A phenylalanine on one of the target's strands marked the centre of this site, offering a binder both an aromatic ring to pack against and a backbone open to hydrogen bonding. A helix lay to one side of it and histidine-bearing loops to the other. The target was a Bet v I/Major latex protein domain-containing protein from the BOP clade of grasses, possibly a single domain of it, and the binder was a 126-residue nanobody.

Target sequence: MGRAMAVDAAAAVDDGKSSWPEVVGWDGFTAMIKIKADRQDVTIEFHAVGDNVAPDEDDHRVRIFLEHHVVAQTPVVG

Starting nanobody: QVQLVESGGGLVQAGGSLRLSCAASGRTFIIFVVGWFRQAPGKEREIVGAIDLIDGRTYYADSVRGRVTISRDYAQNTVYLQMNSLKPEDTAVYYCAATNRFDRRLLGRVEGYNYWGQGTQVTVSS

Structure prediction before any mutation:
């Protein structure tokens, strides 16, 4: 029987939030305010669902895909 | 996607006033900022001013300080540039531009805007 492992919740070093599932269904501007509050270093891009976007990645960008004014999918850094 | 059409340009005497309009159509819900730029013959396109569509805040270039006002029709997809006390050096093609990317560092720079109108000529005679 092994010793009880201390849960090593050496919490992940402050890597910064990179995903916002909680804002799906929010107004796009309200979601932007939340994301900027969590990550002041990112630039927000609005897109309509179905828009073609560049396939590049950017660690300081969050794309928000809207159906009209409402966030339609989870915003993520990239 | 987003189309911008400027109107209201023309010939005006020095000291006069002119109001330009920028009508936006298409998927306008994706734009954050509308900017007004101008380009005189032989010169580079330069910022005149911009309006943040989220909070209504406006920004103006020093060269037009106190002589221009940018506003929007609350119920419309139209942004206006009111120009007063016009001078011959204000003669230029005026462009409206918009962006779906909000970056304050780029508000005064052409590369910060990815939707552009075709321009409207303003000519100020002495």
């Amino acid at each position: 029987m092994g010793r009880a492992m201390a849960v090593d919740a050496a919490a992940a070093v402050d890597d910064g939030k990179s995903s916002w599932p909680e804002v799906v269904g929010w107004d796009g501007f309200t979601a932007m305010i939340k994301i900027k509050a969590d990550r002041q270093d990112v630039t927000i891009e609005f897109h309509a669902v179905g828009d073609n976007v560049a396939p590049d990645e950017d660690d300081h960008r969050v794309r928000i895909f809207l159906e009209h004014h409402v966030v339609a999918q989870t915003p993520v850094v990239g | 996607q987003v189309q911008l059409v400027e109107s209201g340009g023309g010939l005006v005497q020095a000291g006069g006033s002119l109001r330009l309009s920028c009508a936006a159509s298409g998927r306008t819900f994706i734009i954050f900022v509308v900017g007004w730029f101008r380009q005189a013959p032989g010169k580079e396109r330069e910022i005149v001013g911009a309006i943040d569509l989220i909070d209504g805040r406006t920004y103006y270039a020093d060269s037009v300080r106190g002589r221009v006002t940018i506003s929007r029709d609350y119920a419309q997809n139209t942004v206006y540039l009111q120009m007063n006390s016009l001078k011959p050096e204000d003669t230029a093609v005026y462009y409206c531009a918009a962006t779906n990317r909000f970056d304050r560092r780029l508000l005064g720079r052409v590369e910060g805007y990815n939707y552009w109108g075709q321009g409207t000529q303003v000519t100020v005679s002495s």

All structures and effects described here were computed from predicted models of the interface, and none was measured. Numbering runs sequentially along each chain and follows no antibody scheme.

At the start, the nanobody's CDR3 ran along the target strand holding that central residue, Phe46. CDR1 spread from the target's helix to its loops, and CDR2 touched the helix. Each trial was compared with the parent sequence, meaning the best design up to that point.

## Trial 1: position 100

Changing Asn100 to Arg in CDR3 was predicted to be severely damaging. The asparagine had hydrogen bonded to the backbone of target Phe46 through both its main chain and its side chain. With arginine, the nanobody could not be placed reliably, perhaps because such a long side chain could not reproduce that close fit.

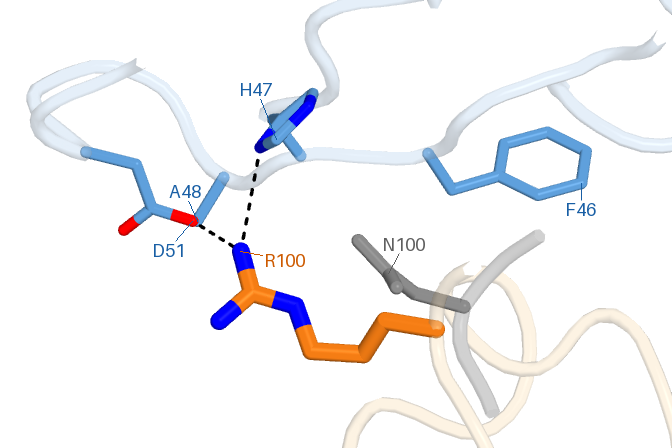
Asn100 to Arg near target Phe46, His47, Ala48 and Asp51, with the old side chain gray, the new one orange and target residues blue. Only one of the repeated predictions is pictured each time, with dashes for its possible hydrogen bonds; the text follows the consensus of the predictions, so the two can differ.

## Trial 2: position 29

Substituting the nanobody's Phe29 to Met in CDR1 brought a predicted loss. The ring had rested against target Ala48, Leu66, His68 and His69, whereas the variant's binding position was uncertain. Methionine is hydrophobic but flexible, and this patch may need a flat, rigid partner.

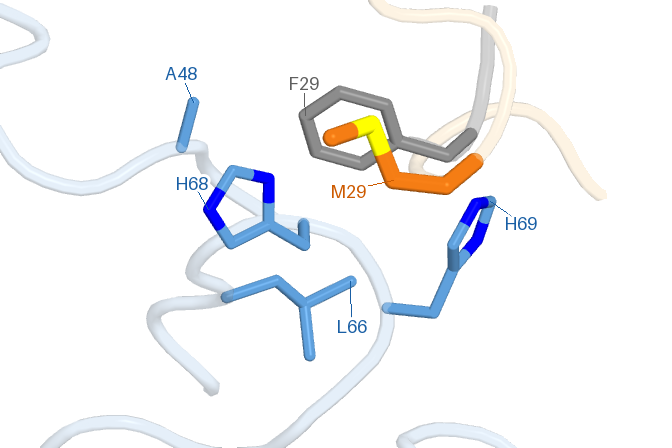
Phe29 to Met beside target Ala48, Leu66, His68 and His69.

## Trial 3: position 32

With Phe32 to Ile in CDR1, the modelled interface improved. The ring had reached target Phe29 and Met32 on the helix and Ile44 and Phe46 on the strand, while isoleucine touched only Phe46. Contacts alone did not explain the gain, though a compact side chain may have let its neighbours settle better. This variant became the parent sequence.

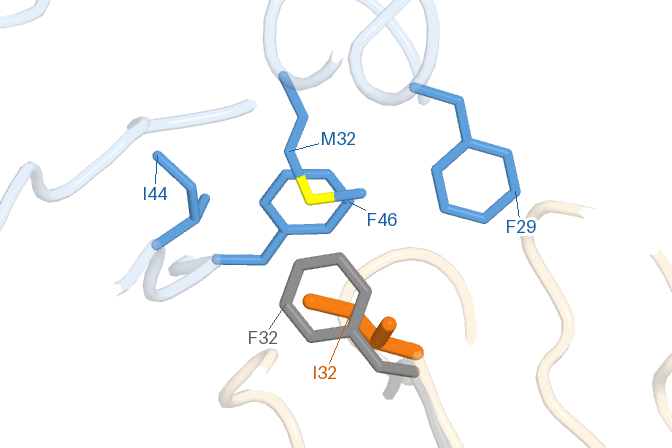
Phe32 to Ile among target Phe29, Met32, Ile44 and Phe46.

## Trial 4: positions 29 and 102

Together, the nanobody substitutions Phe29 to Leu and Phe102 to Asn came out far behind in the prediction. The first removed the ring facing the target's histidine loop. The second removed a CDR3 ring that lay on target Met32, at a position whose backbone bonded to Ile44. No dependable complex emerged, and the loss could not be assigned to either substitution.

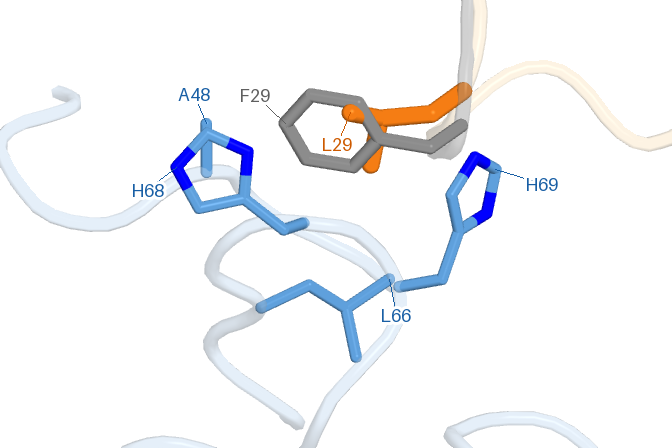
Phe29 to Leu, one of the two substitutions, near target Ala48, Leu66, His68 and His69.

## Trial 5: position 102

Phe102 to Pro caused a large predicted loss, leaving the docking unresolved. Proline lacks an amide hydrogen and restricts the main chain, so it plausibly disrupted the backbone pairing with target Ile44. It also gave up the aromatic contact with target Met32.

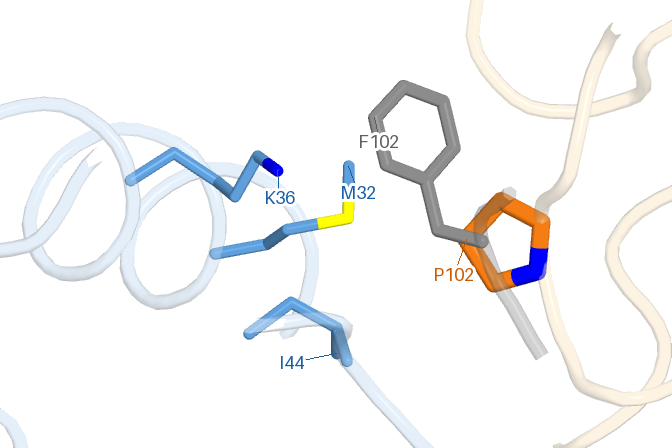
Phe102 to Pro near target Met32, Lys36 and Ile44.

## Trial 6: positions 30 and 101

The modelled interface deteriorated when Ile30 to Val in CDR1 was combined with Arg101 to Leu in CDR3. Both kept their partners: target Phe46, His47 and Ala48 for position 30, and Glu45 for position 101. Valine offers less packing surface and leucine cannot complement a glutamate's charge, so either could have been responsible.

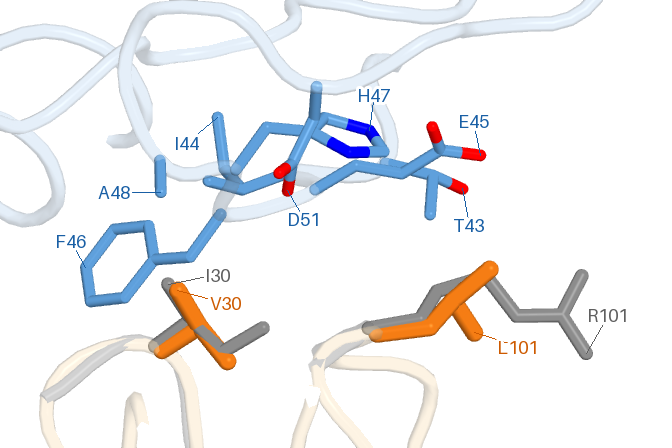
Ile30 to Val and Arg101 to Leu along target Thr43 to Ala48, with Asp51 also drawn.

## Trial 7: position 30

Ile30 to Asn was predicted to be highly damaging. Isoleucine had covered target Phe46, His47 and Ala48, and without it the model found no convincing arrangement. A polar amide is costly to bury without hydrogen bond partners, which suggested that this stretch of strand needed nonpolar cover.

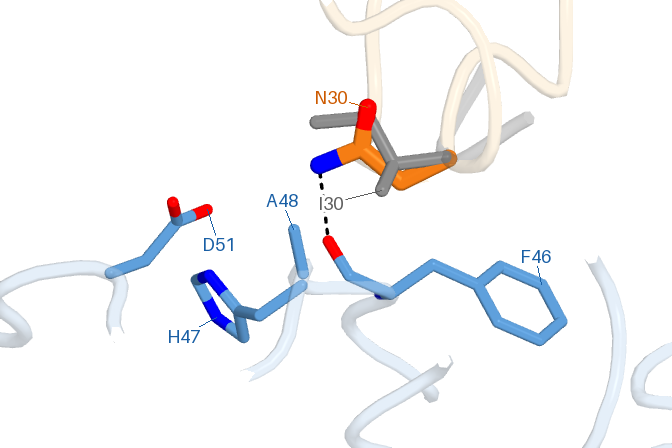
Ile30 to Asn near target Phe46, His47, Ala48 and Asp51.

## Trial 8: position 100

For Asn100 to Leu, the prediction was a steep loss, with no trustworthy placement on the target. Leucine is close to asparagine in size, but its side chain cannot hydrogen bond to the backbone of target Phe46. Taken with the arginine result, this pointed to a need for both short reach and polarity.

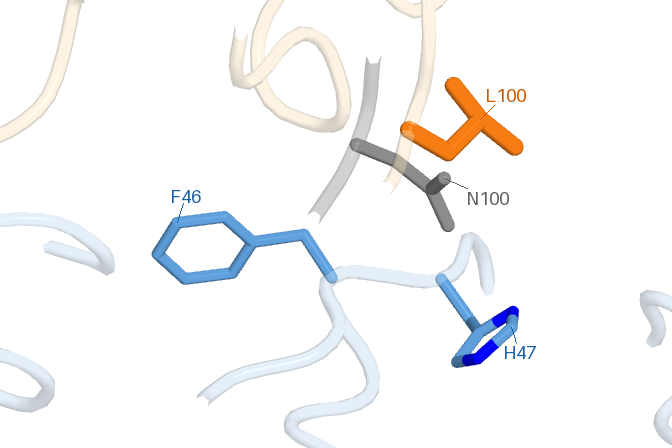
Asn100 to Leu beside target Phe46 and His47.

## Trial 9: positions 27 and 29

Arg27 to Asp and Phe29 to Tyr, both in the nanobody's CDR1, jointly gave a predicted gain and were carried forward. Tyrosine kept the ring contacts with target Ala48, Leu66, His68 and His69. Aspartate still touched Ala48, but it replaced a salt bridge to target Asp51 with a normally unfavourable pairing of negative charges. The contacts did not account for the gain, although the salt bridge was evidently dispensable.

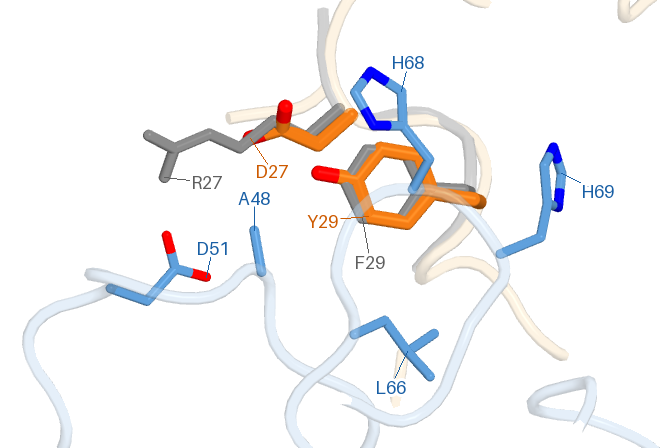
Arg27 to Asp and Phe29 to Tyr near target Ala48, Asp51, Leu66, His68 and His69.

## Trial 10: position 54

Ile54 to Phe in CDR2 was predicted to be advantageous and entered the parent sequence. Both side chains lay against Phe29 and Met32 of the target helix, a nonpolar surface suited to a ring. Elsewhere, nanobody Ile32 gained contact with target Phe29 and nanobody Asp103 with target Thr43, while Asp27 left target Ala48. The benefit may have come partly from this wider adjustment.

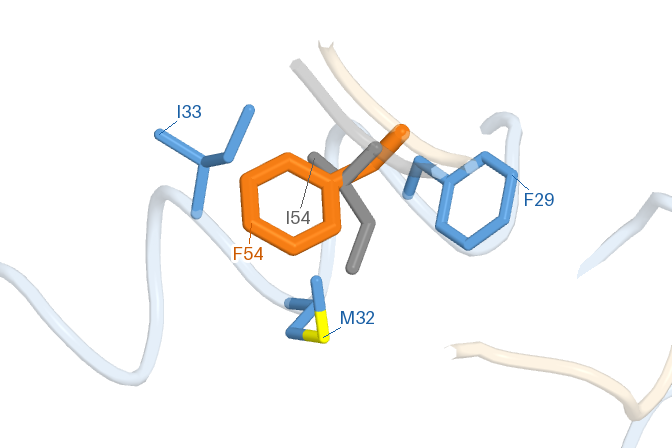
Ile54 to Phe against target Phe29, Met32 and Ile33.

## Trial 11: position 29

Reverting the nanobody's Tyr29 to Phe left the prediction essentially unchanged, and the parent sequence kept tyrosine. Either ring met target Ala48, Leu66, His68 and His69, and in the variant Asp27 returned to Ala48. The ring therefore seemed to matter more than the hydroxyl.

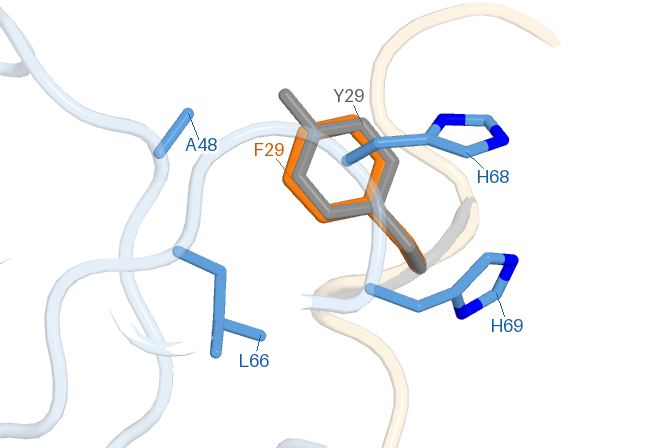
Tyr29 to Phe beside target Ala48, Leu66, His68 and His69.

## Trial 12: position 32

Ile32 to Phe came out behind in the prediction. Isoleucine had by now been touching target Phe29, Met32 and Phe46, and the ring exchanged Phe29 for Ile44. Nanobody Asp27 regained target Ala48, but in CDR3, Asn100 stopped packing against Phe46 and Asp103 left Thr43. Bulk here may have disturbed the seating of CDR3 on the strand.

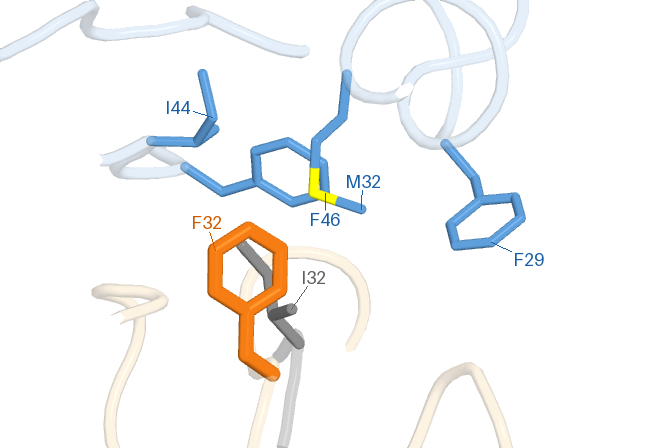
Ile32 to Phe among target Phe29, Met32, Ile44 and Phe46.

## Trial 13: position 54

Phe54 to Val was predicted to be tolerated, with no clear gain, and was not kept. Valine still reached target Phe29 and Met32, although the neighbouring contacts reverted to the pattern seen with Ile54. Since a small side chain matched phenylalanine, neither size nor those neighbouring contacts readily explained the earlier gain over isoleucine.

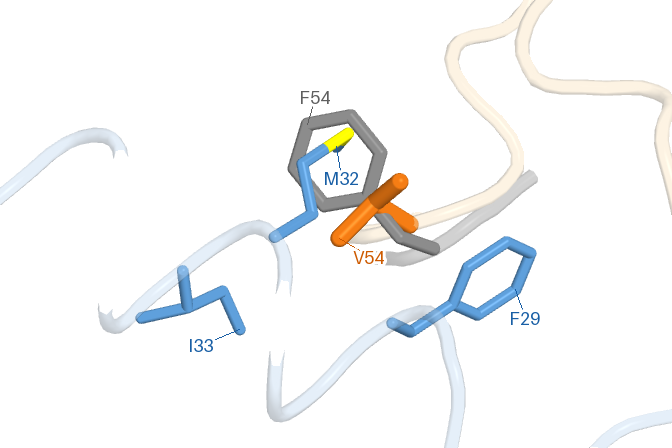
Phe54 to Val against target Phe29, Met32 and Ile33.

## Trial 14: position 53

Leu53 to Gly in CDR2 made little predicted difference, so leucine stayed. Either residue only grazed target Phe29, and with glycine the adjacent Phe54 also reached target Ile33. The leucine side chain apparently contributed little at this edge of the site.

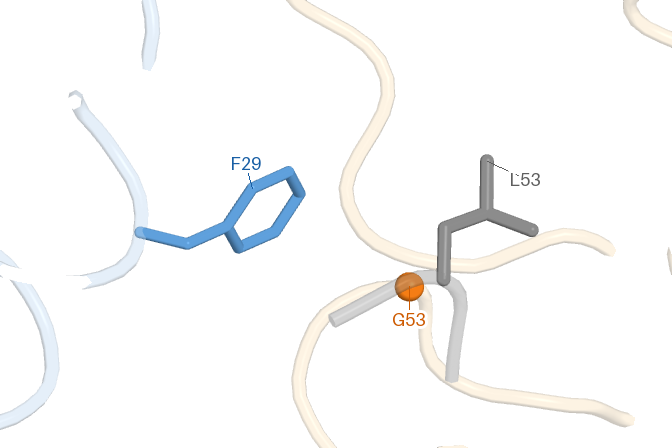
Leu53 to Gly near target Phe29.

## Trial 15: position 32

The modelled interface deteriorated sharply with Ile32 to Asn. Asparagine kept target Phe46 but lost the helix residues Phe29 and Met32. Nanobody Phe54 also lost Met32, while Asp27 regained Ala48. A polar group probably suited this hydrophobic junction of helix and strand poorly, so compactness alone was not enough.

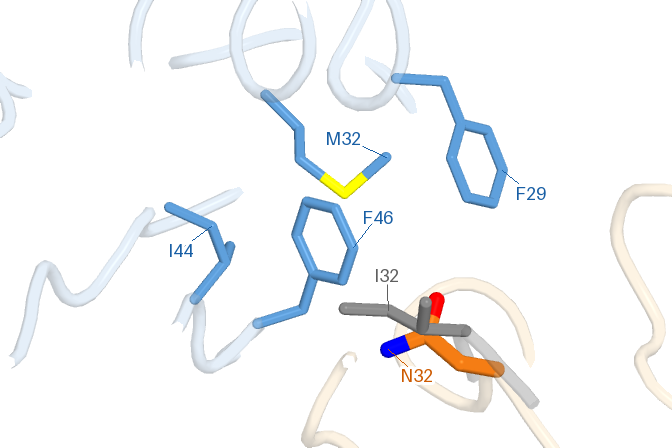
Ile32 to Asn among target Phe29, Met32, Ile44 and Phe46.

## Trial 16: positions 32 and 54

Pairing Ile32 to Phe with Phe54 to Ile produced a large predicted loss. The ring at 32 touched target Met32 and Phe46 but not Phe29, and Ile54 kept target Phe29 but not Met32. Nanobody Asp103 left Thr43 as Asp27 returned to Ala48. The loss exceeded that from Ile32 to Phe alone, so moving the ring from 54 to 32 did not preserve its value.

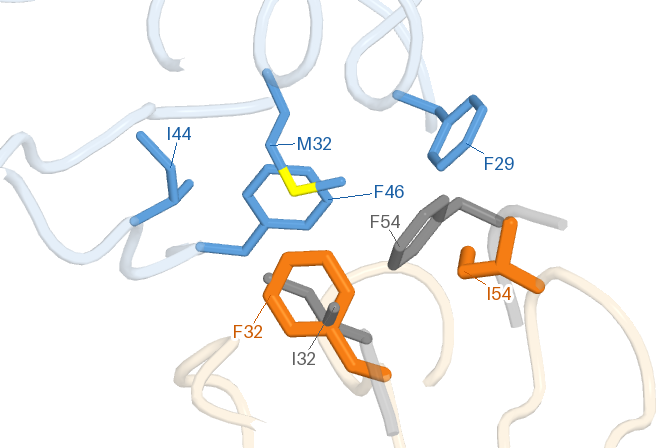
Ile32 to Phe and Phe54 to Ile near target Phe29, Met32, Ile44 and Phe46.

## Trial 17: positions 29 and 32

A nanobody carrying Tyr29 to Phe and Ile32 to Phe fell far behind in the prediction. Position 29 kept its partners and Asp27 regained target Ala48, but Phe32 made no lasting contact with the target. Packing was also lost between Phe54 and target Met32, Asn100 and target Phe46, and Asp103 and target Thr43. A substitution that was neutral alone thus appeared to deepen the cost of another.

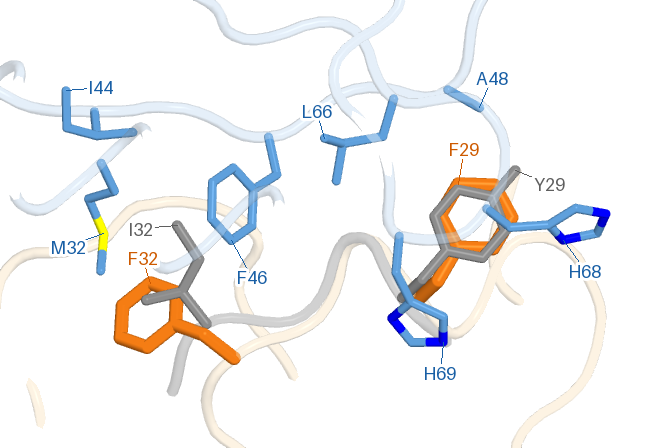
Tyr29 to Phe and Ile32 to Phe with target Met32, Ile44, Phe46, Ala48, Leu66, His68 and His69.

## Trial 18: position 33

Val33 to Thr in CDR1 improved the modelled interface and was adopted. Neither side chain had a persistent contact with the target. Nanobody Phe102 gained packing against target Ile44 and Asp27 against Ala48, while Ile32 lost target Phe29. Threonine has valine's shape with a hydroxyl in place of a methyl, and it may have acted indirectly by adjusting the loops.

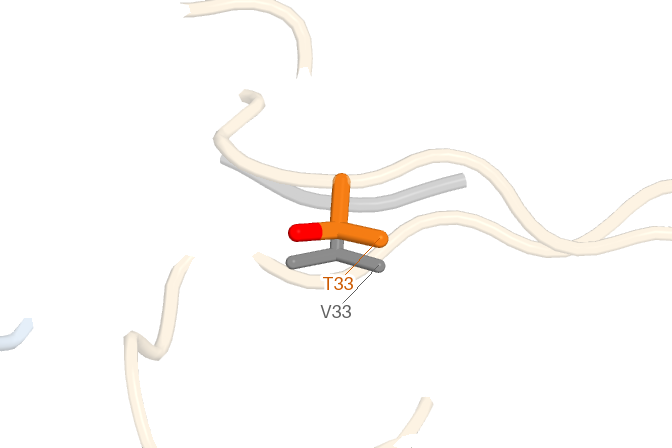
Val33 to Thr, with no target residue near enough to be drawn.

## The resulting design

The best design overall carried Arg27 to Asp, Phe29 to Tyr, Phe32 to Ile, Val33 to Thr and Ile54 to Phe. It came out far ahead of the starting nanobody in the prediction, and its interface was modelled with confidence.

Final nanobody: QVQLVESGGGLVQAGGSLRLSCAASGDTYIIITVGWFRQAPGKEREIVGAIDLFDGRTYYADSVRGRVTISRDYAQNTVYLQMNSLKPEDTAVYYCAATNRFDRRLLGRVEGYNYWGQGTQVTVSS

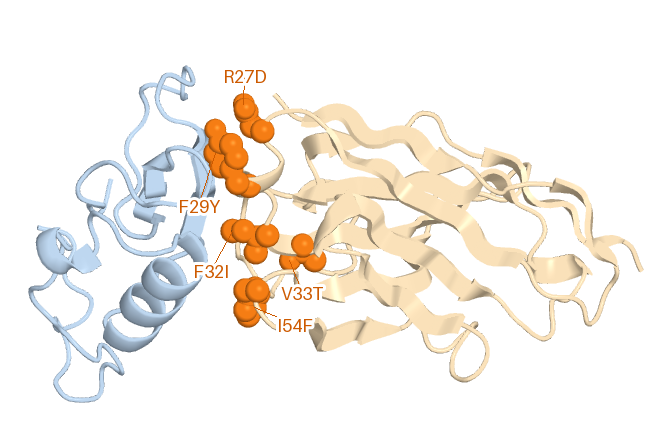
The whole final complex, with the target pale blue, the nanobody pale orange and the side chains that differ from the start as orange spheres.

Against this target, the predictions favor a CDR3 that pairs with the strand backbone. That means asparagine at nanobody position 100, bonding to target Phe46, and phenylalanine at 102, bonding to Ile44 through its main chain and packing on Met32, Lys36 and Ile44. Arginine at 101 is a sensible partner for target Glu45, though it was never tested alone.

In CDR1, they favor an aromatic ring at 29 against the target's histidine loop, isoleucine at 30 over the strand, and a compact hydrophobic residue at 32 between target Met32 and Phe46. Threonine is preferred to valine at 33, away from direct contact. At 54, either phenylalanine or valine suits the target helix, while the side chain at 53 and a salt bridge to target Asp51 appear optional.

The changes to avoid, on these predictions, are arginine or leucine at 100, proline at 102, methionine at 29, asparagine at 30 or 32, and a bulky ring at 32.